Client: Which surface of the target does this minibinder cover?

Consultant: It lies across several strands and the neighbouring loops of a VOC family protein from Actinomycetes. All structures and binding effects here are computed, and would need experiments to confirm them.

Client: Here is the target: MTDTITAHLNFRGQARSALEFYRTVFGGDVTIATYADTHQADDPAQADAVAFGQLTSPTGLRLLAYDVQTAKPYDQGRNSFYLALHGDDPVATRYQWDRLIERGSVLTPLGPSAFAPLYGMLTDRYGVTWIVSAG

And the 90-residue starting binder: HLTYEDVRRAVARLLEQTRGERVAVVELEGITVVVVRQGERVVAFIAQKDRYGNPPILDTKTALVRTAADAERFIERAADEAFRLIAAQR

Computed backbone of the complex, before any changes:
Amino acid sequence: MTDTITAHLNFRGQARSALEFYRTVFGGDVTIATYADTHQADDPAQADAVAFGQLTSPTGLRLLAYDVQTAKPYDQGRNSFYLALHGDDPVATRYQWDRLIERGSVLTPLGPSAFAPLYGMLTDRYGVTWIVSAG
Amino acid sequence: HLTYEDVRRAVARLLEQTRGERVAVVELEGITVVVVRQGERVVAFIAQKDRYGNPPILDTKTALVRTAADAERFIERAADEAFRLIAAQR
């Protein structure tokens, strides 16, 4: 073992609010350095944008995010990838679902399935699609 | 060429700078190290700028720093990774 993958969820101006939102879902700590903080804010409109961002949760969840510079192309896309959230506590998982779905869209309602006692899919308010399961 | 001790001292200075400024940053032979302090919690972002200006975060180190020993361990972890990346580019 030893190979790992880390998700970098990239935005065009919403990285801070997205990380803060995910903190309300998963708990933990958000750490941000802006373009101004790192002396990269040539464009004043980008000064408060996120150059380096991380959420770490008490259960070990780790998400990175930054705001792509306006000088570069950005296209979030659709259905290019999904994040799979596997919980071992159905109560905690339903709480996370209820938070993630606020102002989002249900793709598969959370409920029993052949895969797990709780299974569902949603796209959240930041355009990230989650596969959620517990049990 | 920066030595490991040069890198270690640079990271130590960043951590100390964050007592006054929430964020401190240094460039070390193409490797960017950013230290952010949130109370006792510190995070190092270790990134590399490629020739296309994409600064992918290559690693992060997170610690609670309550004692001098905590600080030394954090400094070593961040300096080890930063130096490894510097050396790999030579």

Hypothetically, would Ile57Val make it worse at binding or better?

Consultant: Better, by prediction. In this binder loop, valine rests against the target's Phe52 and Leu64 just as isoleucine does, so perhaps the smaller side chain fits more comfortably. The change enters the parent, the best design so far, on which each step builds.

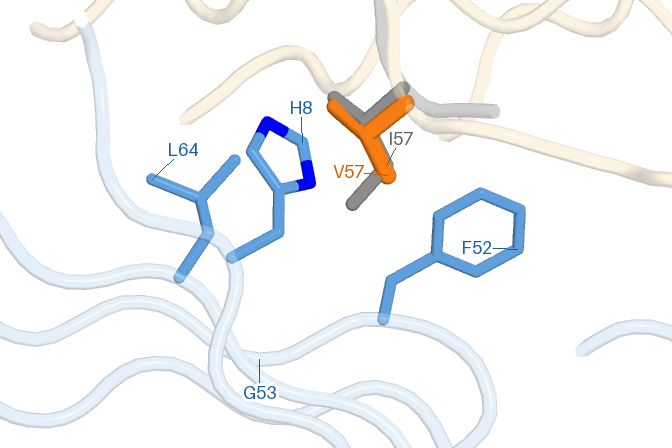
Ile57Val, with the old side chain gray, the new one orange, and target His8, Phe52, Gly53 and Leu64 blue. These views use one predicted model apiece and draw its polar contacts as dashes; some don't hold up in repeat predictions, and the text doesn't count them.

Client: Might Lys49His make it a weaker binder?

Consultant: Not weaker, just about equivalent in the model. The loop lysine has no lasting partner, and histidine only grazes target Gln40 and Phe52, apparently too lightly to matter. Lysine stays.

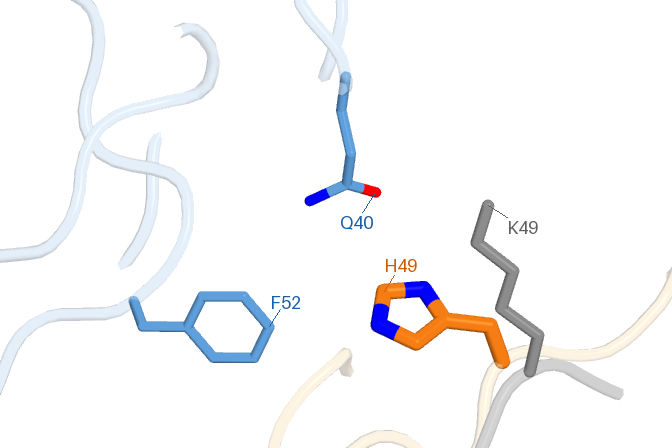
Lys49His beside target Gln40 and Phe52.

Client: What is the expected affinity change for Phe45Leu?

Consultant: A predicted decrease. From the binder's third strand, the ring spans target Thr31, Phe52, Gly53 and Gln54, whereas leucine merely brushes Phe52 and Gln54. Binder Thr62 also loses its hydrogen bond to target Gln54. Binder Asn54 gains contacts with target Tyr35 and Tyr66, but these seemingly cannot replace a broad, flat ring. The parent keeps phenylalanine.

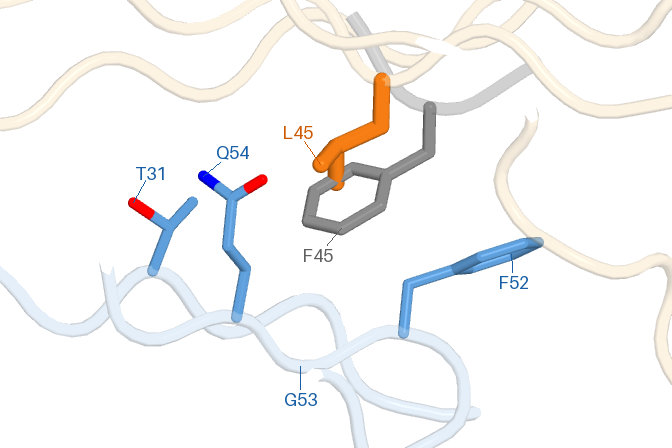
Phe45Leu with target Thr31, Phe52, Gly53 and Gln54.

Client: Does Thr60Ser improve recognition of the target?

Consultant: No; predicted recognition is essentially unaffected. On the fourth strand, serine keeps the hydrogen bonds to target Gln54 and Arg62 while giving up threonine's packing against Gln54. That suggests the hydroxyl matters more than the methyl. Threonine remains.

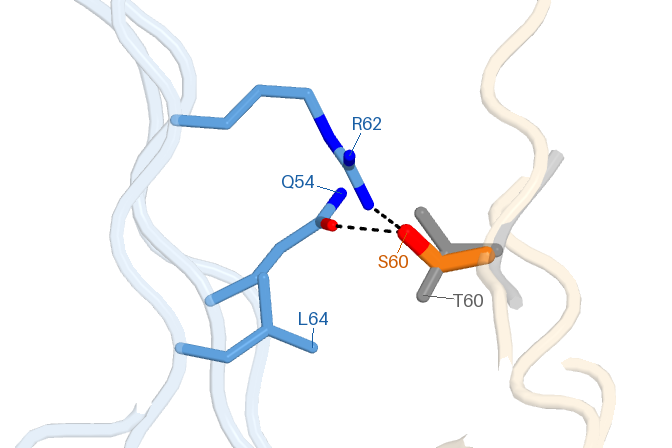
Thr60Ser near target Gln54, Arg62 and Leu64.

Client: Would you classify Leu85Ala as affinity-enhancing, affinity-reducing or neutral?

Consultant: Affinity-enhancing, as computed. Neither residue engages the target from this spot on the second helix. Elsewhere, binder Asp50 gains a salt bridge to target Lys72, and binder Tyr52 settles against target Ala71 and Lys72. The effect is presumably indirect. Leu85Ala joins Ile57Val in the parent.

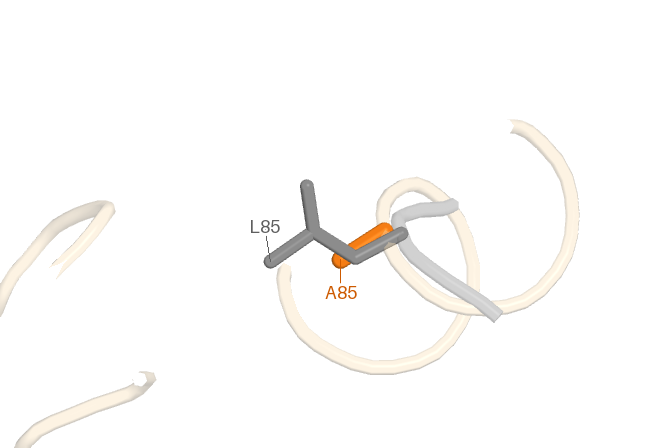
Leu85Ala, with no target residue close enough to draw.

Client: Would Gly20Arg make this new parent bind worse or better?

Consultant: Neither, the prediction says. This position on the first helix has no stable target contact with either residue, so the added charge finds no partner there. Glycine stays.

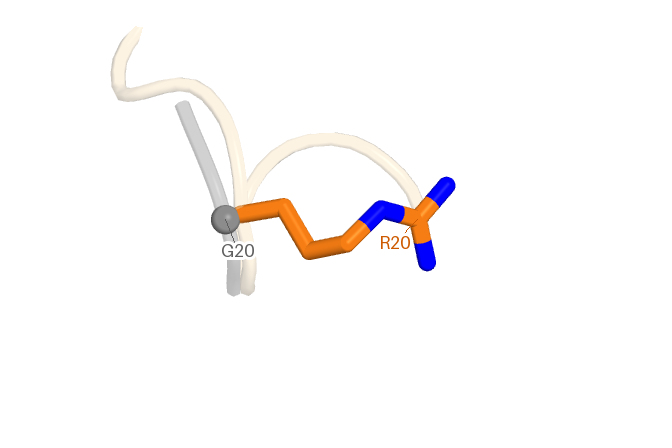
Gly20Arg, with no target residue in range.

Client: I wonder whether Pro55Phe weakens binding.

Consultant: Yes, it is predicted to bind far more weakly. Both loop residues lean on target Phe52, but the variant loses binder Gln38's packing against target Thr31, the binder's Asp50 salt bridge, and binder Tyr52's contact with target Ala71. Proline restricts the backbone and may hold this loop in a useful shape. It is retained.

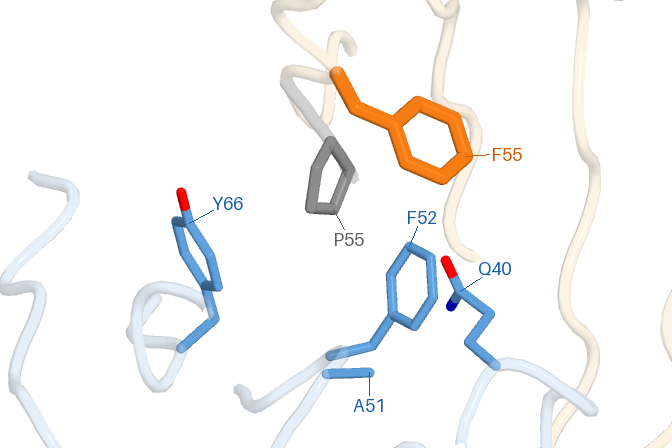
Pro55Phe among target Gln40, Ala51, Phe52 and Tyr66.

Client: What affinity change should I expect from Val26Ala?

Consultant: None to speak of is predicted. Neither side chain on the first strand holds on to the target. Binder Asp50 and Tyr52 lose the contacts that appear with Leu85Ala, which cautions against crediting that earlier gain to them alone. The parent is unchanged.

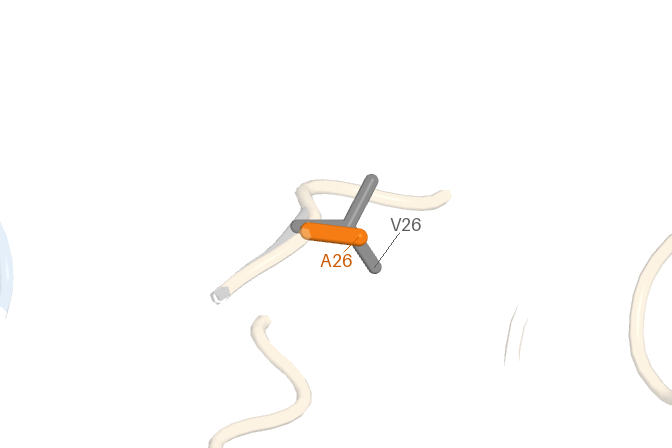
Val26Ala, with no target residue nearby.

Client: Does Phe45Leu confer improved recognition now that the parent carries Leu85Ala?

Consultant: No, predicted recognition worsens sharply. Leucine holds only target Phe52, giving up Thr31, Gly53 and Gln54. The binder's Val23, Gln38 and Tyr52 also lose packing against target Ala33, Thr31 and Ala71 respectively. The ring appears important in both backgrounds, and it stays.

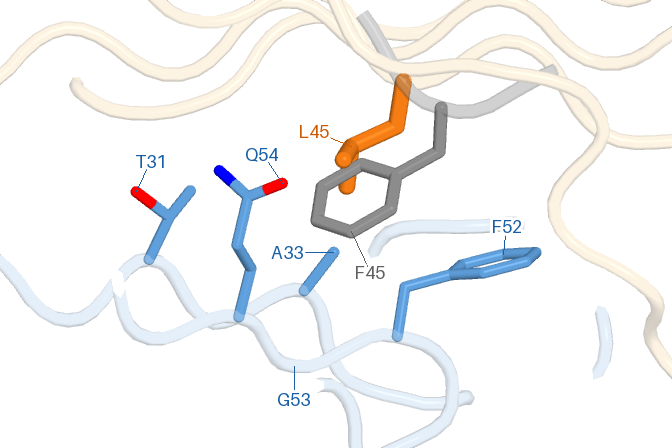
Phe45Leu with target Thr31, Ala33, Phe52, Gly53 and Gln54.

Client: Is Asp50Glu affinity-enhancing, affinity-reducing or neutral?

Consultant: Roughly neutral, as modelled. The longer loop side chain keeps its charge, but the salt bridge to target Lys72 fades to a glancing touch. Binder Asn54 gains a hydrogen bond to the target's Ala51 backbone and packing against Ala51 and Tyr66, possibly compensating. Aspartate stays.

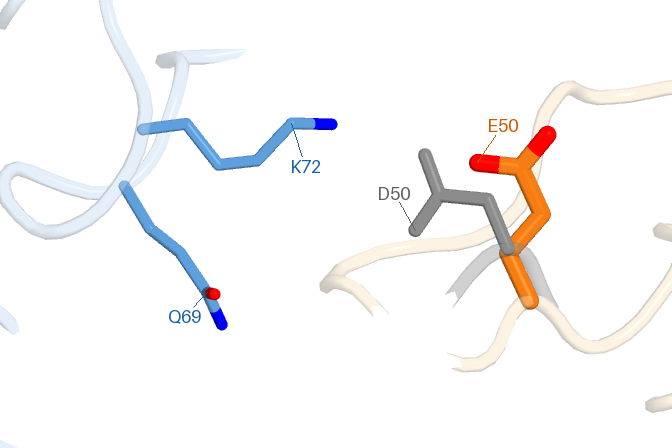
Asp50Glu beside target Gln69 and Lys72.

Client: Hypothetically, is binding worse or better with Ala44Phe?

Consultant: Far worse, by prediction. Neither residue at this third-strand position steadily contacts the target. Yet the binder's Asp50, Tyr52 and Asn54 lose contacts with target Lys72, Ala71 and Tyr35 respectively, while binder Val57 picks up target His8. The bulky ring may crowd the binder's own fold and displace that loop. Alanine is kept.

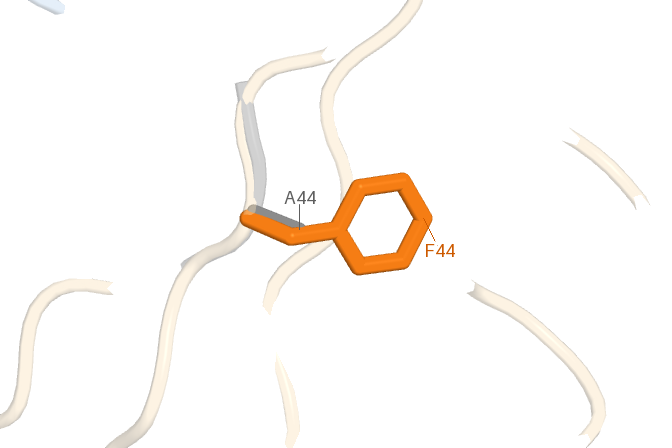
Ala44Phe, with no target residue close enough to show.

Client: Can you tell me whether Phe45Val makes a weaker binder?

Consultant: Yes, a much weaker one in the model. Of the ring's target partners, valine keeps only Phe52. Binder Thr60 and Val23 also stop packing against target Gln54 and Ala33 respectively. A short, branched side chain suits a strand but probably cannot cover this patch, and the parent stands.

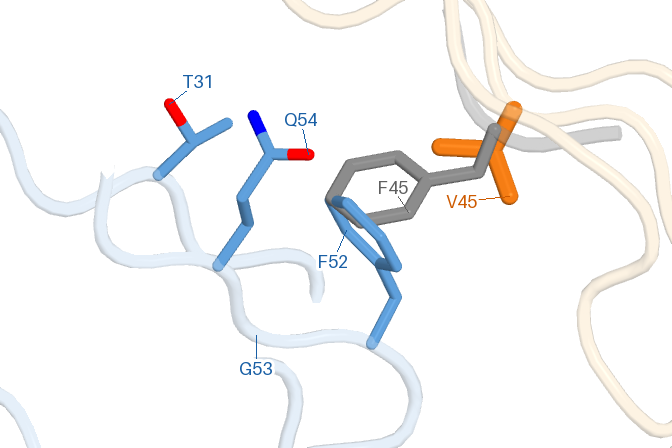
Phe45Val with target Thr31, Phe52, Gly53 and Gln54.

Client: How is affinity expected to change with Arg22Thr?

Consultant: It is expected to decrease. From a binder loop, arginine forms a hydrogen bond to the target's Ile32 backbone and a salt bridge with target Asp37. Threonine makes neither, presumably being too short and uncharged, and neighbouring binder Val23 slips off target Ala33. Arginine remains.

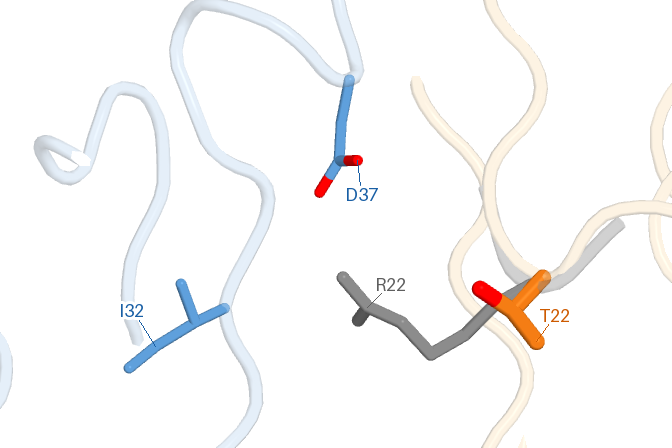
Arg22Thr near target Ile32 and Asp37.

Client: Does Val34Ile improve recognition?

Consultant: No, computed recognition worsens. Both residues sit against target Thr38 and Phe52 from the second strand, but binder Val23 loses target Ala33 and binder Asn54 loses target Tyr35. The extra carbon may overfill a snug spot and nudge the surfaces apart. The parent keeps valine.

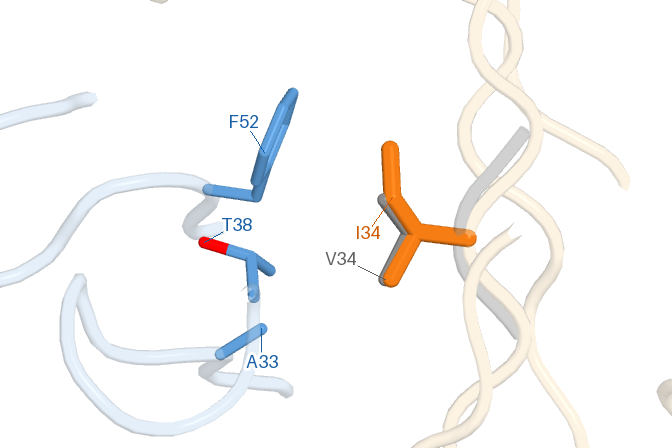
Val34Ile beside target Ala33, Thr38 and Phe52.

Client: How would you classify Thr60Asp: affinity-enhancing, affinity-reducing or neutral?

Consultant: Strongly affinity-reducing, by prediction. Aspartate loses the hydrogen bonds to target Gln54 and Arg62 and finds no lasting partner. The whole binder shifts: its Val34 leaves target Phe52, for example, and its Val43 arrives there. Although a negative charge might seem suited to target Arg62, the contrast with serine suggests this site needs a small, neutral hydroxyl. Threonine stays.

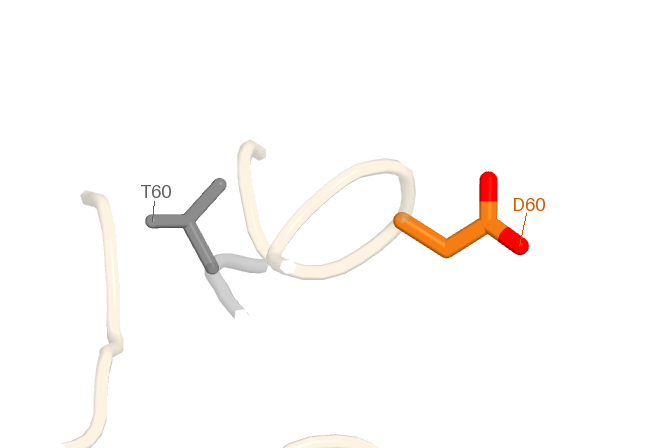
Thr60Asp, with the old binder laid onto the new pose and no target residue close enough to draw.

Client: Would Pro55Met make binding worse or better?

Consultant: Worse, in the model. Where proline rests on target Phe52, methionine only skims it and target Gln40. Binder Asp50 loses its salt bridge, and binder Tyr52 its packing against target Ala71 and Lys72. As with phenylalanine, the loop may miss proline's rigidity. The parent is unchanged.

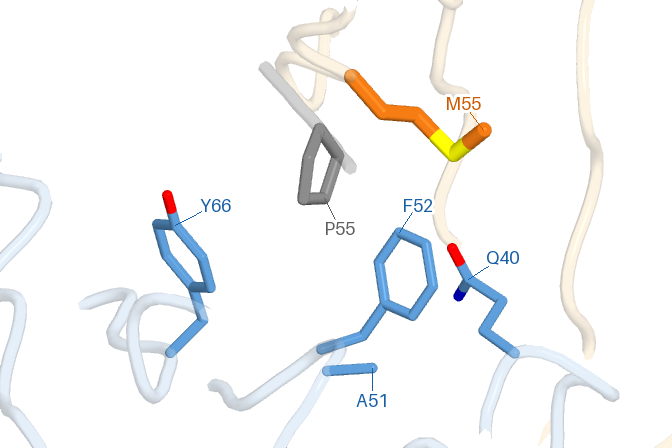
Pro55Met among target Gln40, Ala51, Phe52 and Tyr66.

Client: Might Phe45Ala make it a weaker binder?

Consultant: Yes, weaker as computed. Alanine reaches only target Phe52, and binder Ala47 loses its own contact there. The binder's Tyr52 and Asn54 pick up contacts with target Pro73, Tyr66 and Gln69, but the contacts do not clearly explain why alanine costs less than leucine or valine in this parent. Phenylalanine is kept.

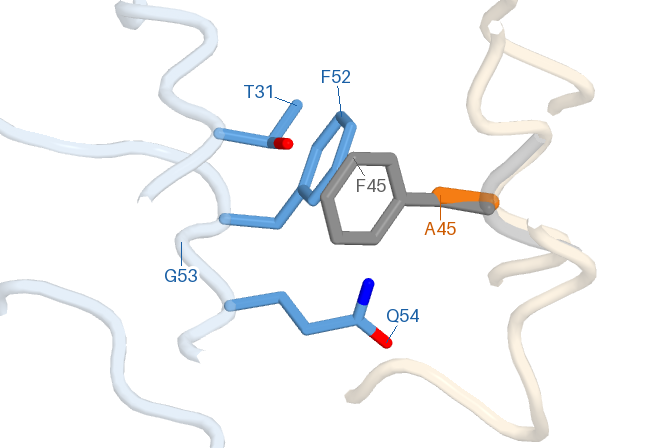
Phe45Ala with target Thr31, Phe52, Gly53 and Gln54.

Client: Which design is best overall?

Consultant: Ile57Val+Leu85Ala, predicted to bind better than the start, with a confidently modelled interface: HLTYEDVRRAVARLLEQTRGERVAVVELEGITVVVVRQGERVVAFIAQKDRYGNPPVLDTKTALVRTAADAERFIERAADEAFRAIAAQR

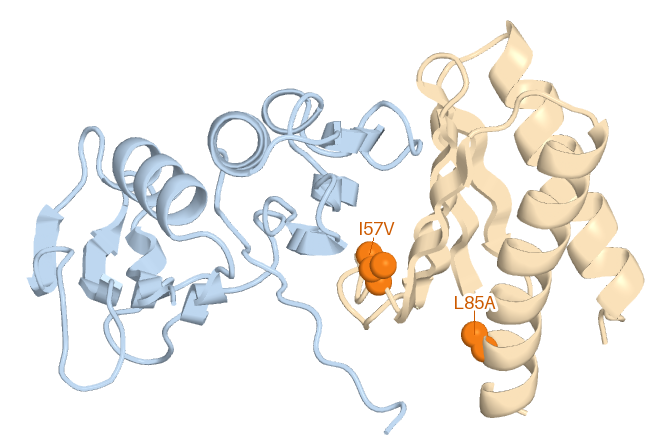
The final complex, with the target pale blue, the binder pale orange, and the Ile57Val+Leu85Ala side chains as orange spheres.

Client: What does this target want from a binder?

Consultant: The predictions favor a closely fitted hydrophobic patch around target Phe52: the binder's broad Phe45 ring, compact valines at 34 and 57, and rigid Pro55. Around it, they favor a small hydroxyl side chain at binder position 60 for target Gln54 and Arg62, and the binder's long, positive Arg22 for target Asp37 and the Ile32 backbone. Binder Gln38, Arg41 and Thr62 add polar contacts, though no step tests them directly.

Away from the interface, the predictions favor alanine over leucine at binder position 85. They argue against removing the ring at 45, replacing the proline, adding bulk at 34 or 44, shortening Arg22 to threonine, or putting aspartate at 60.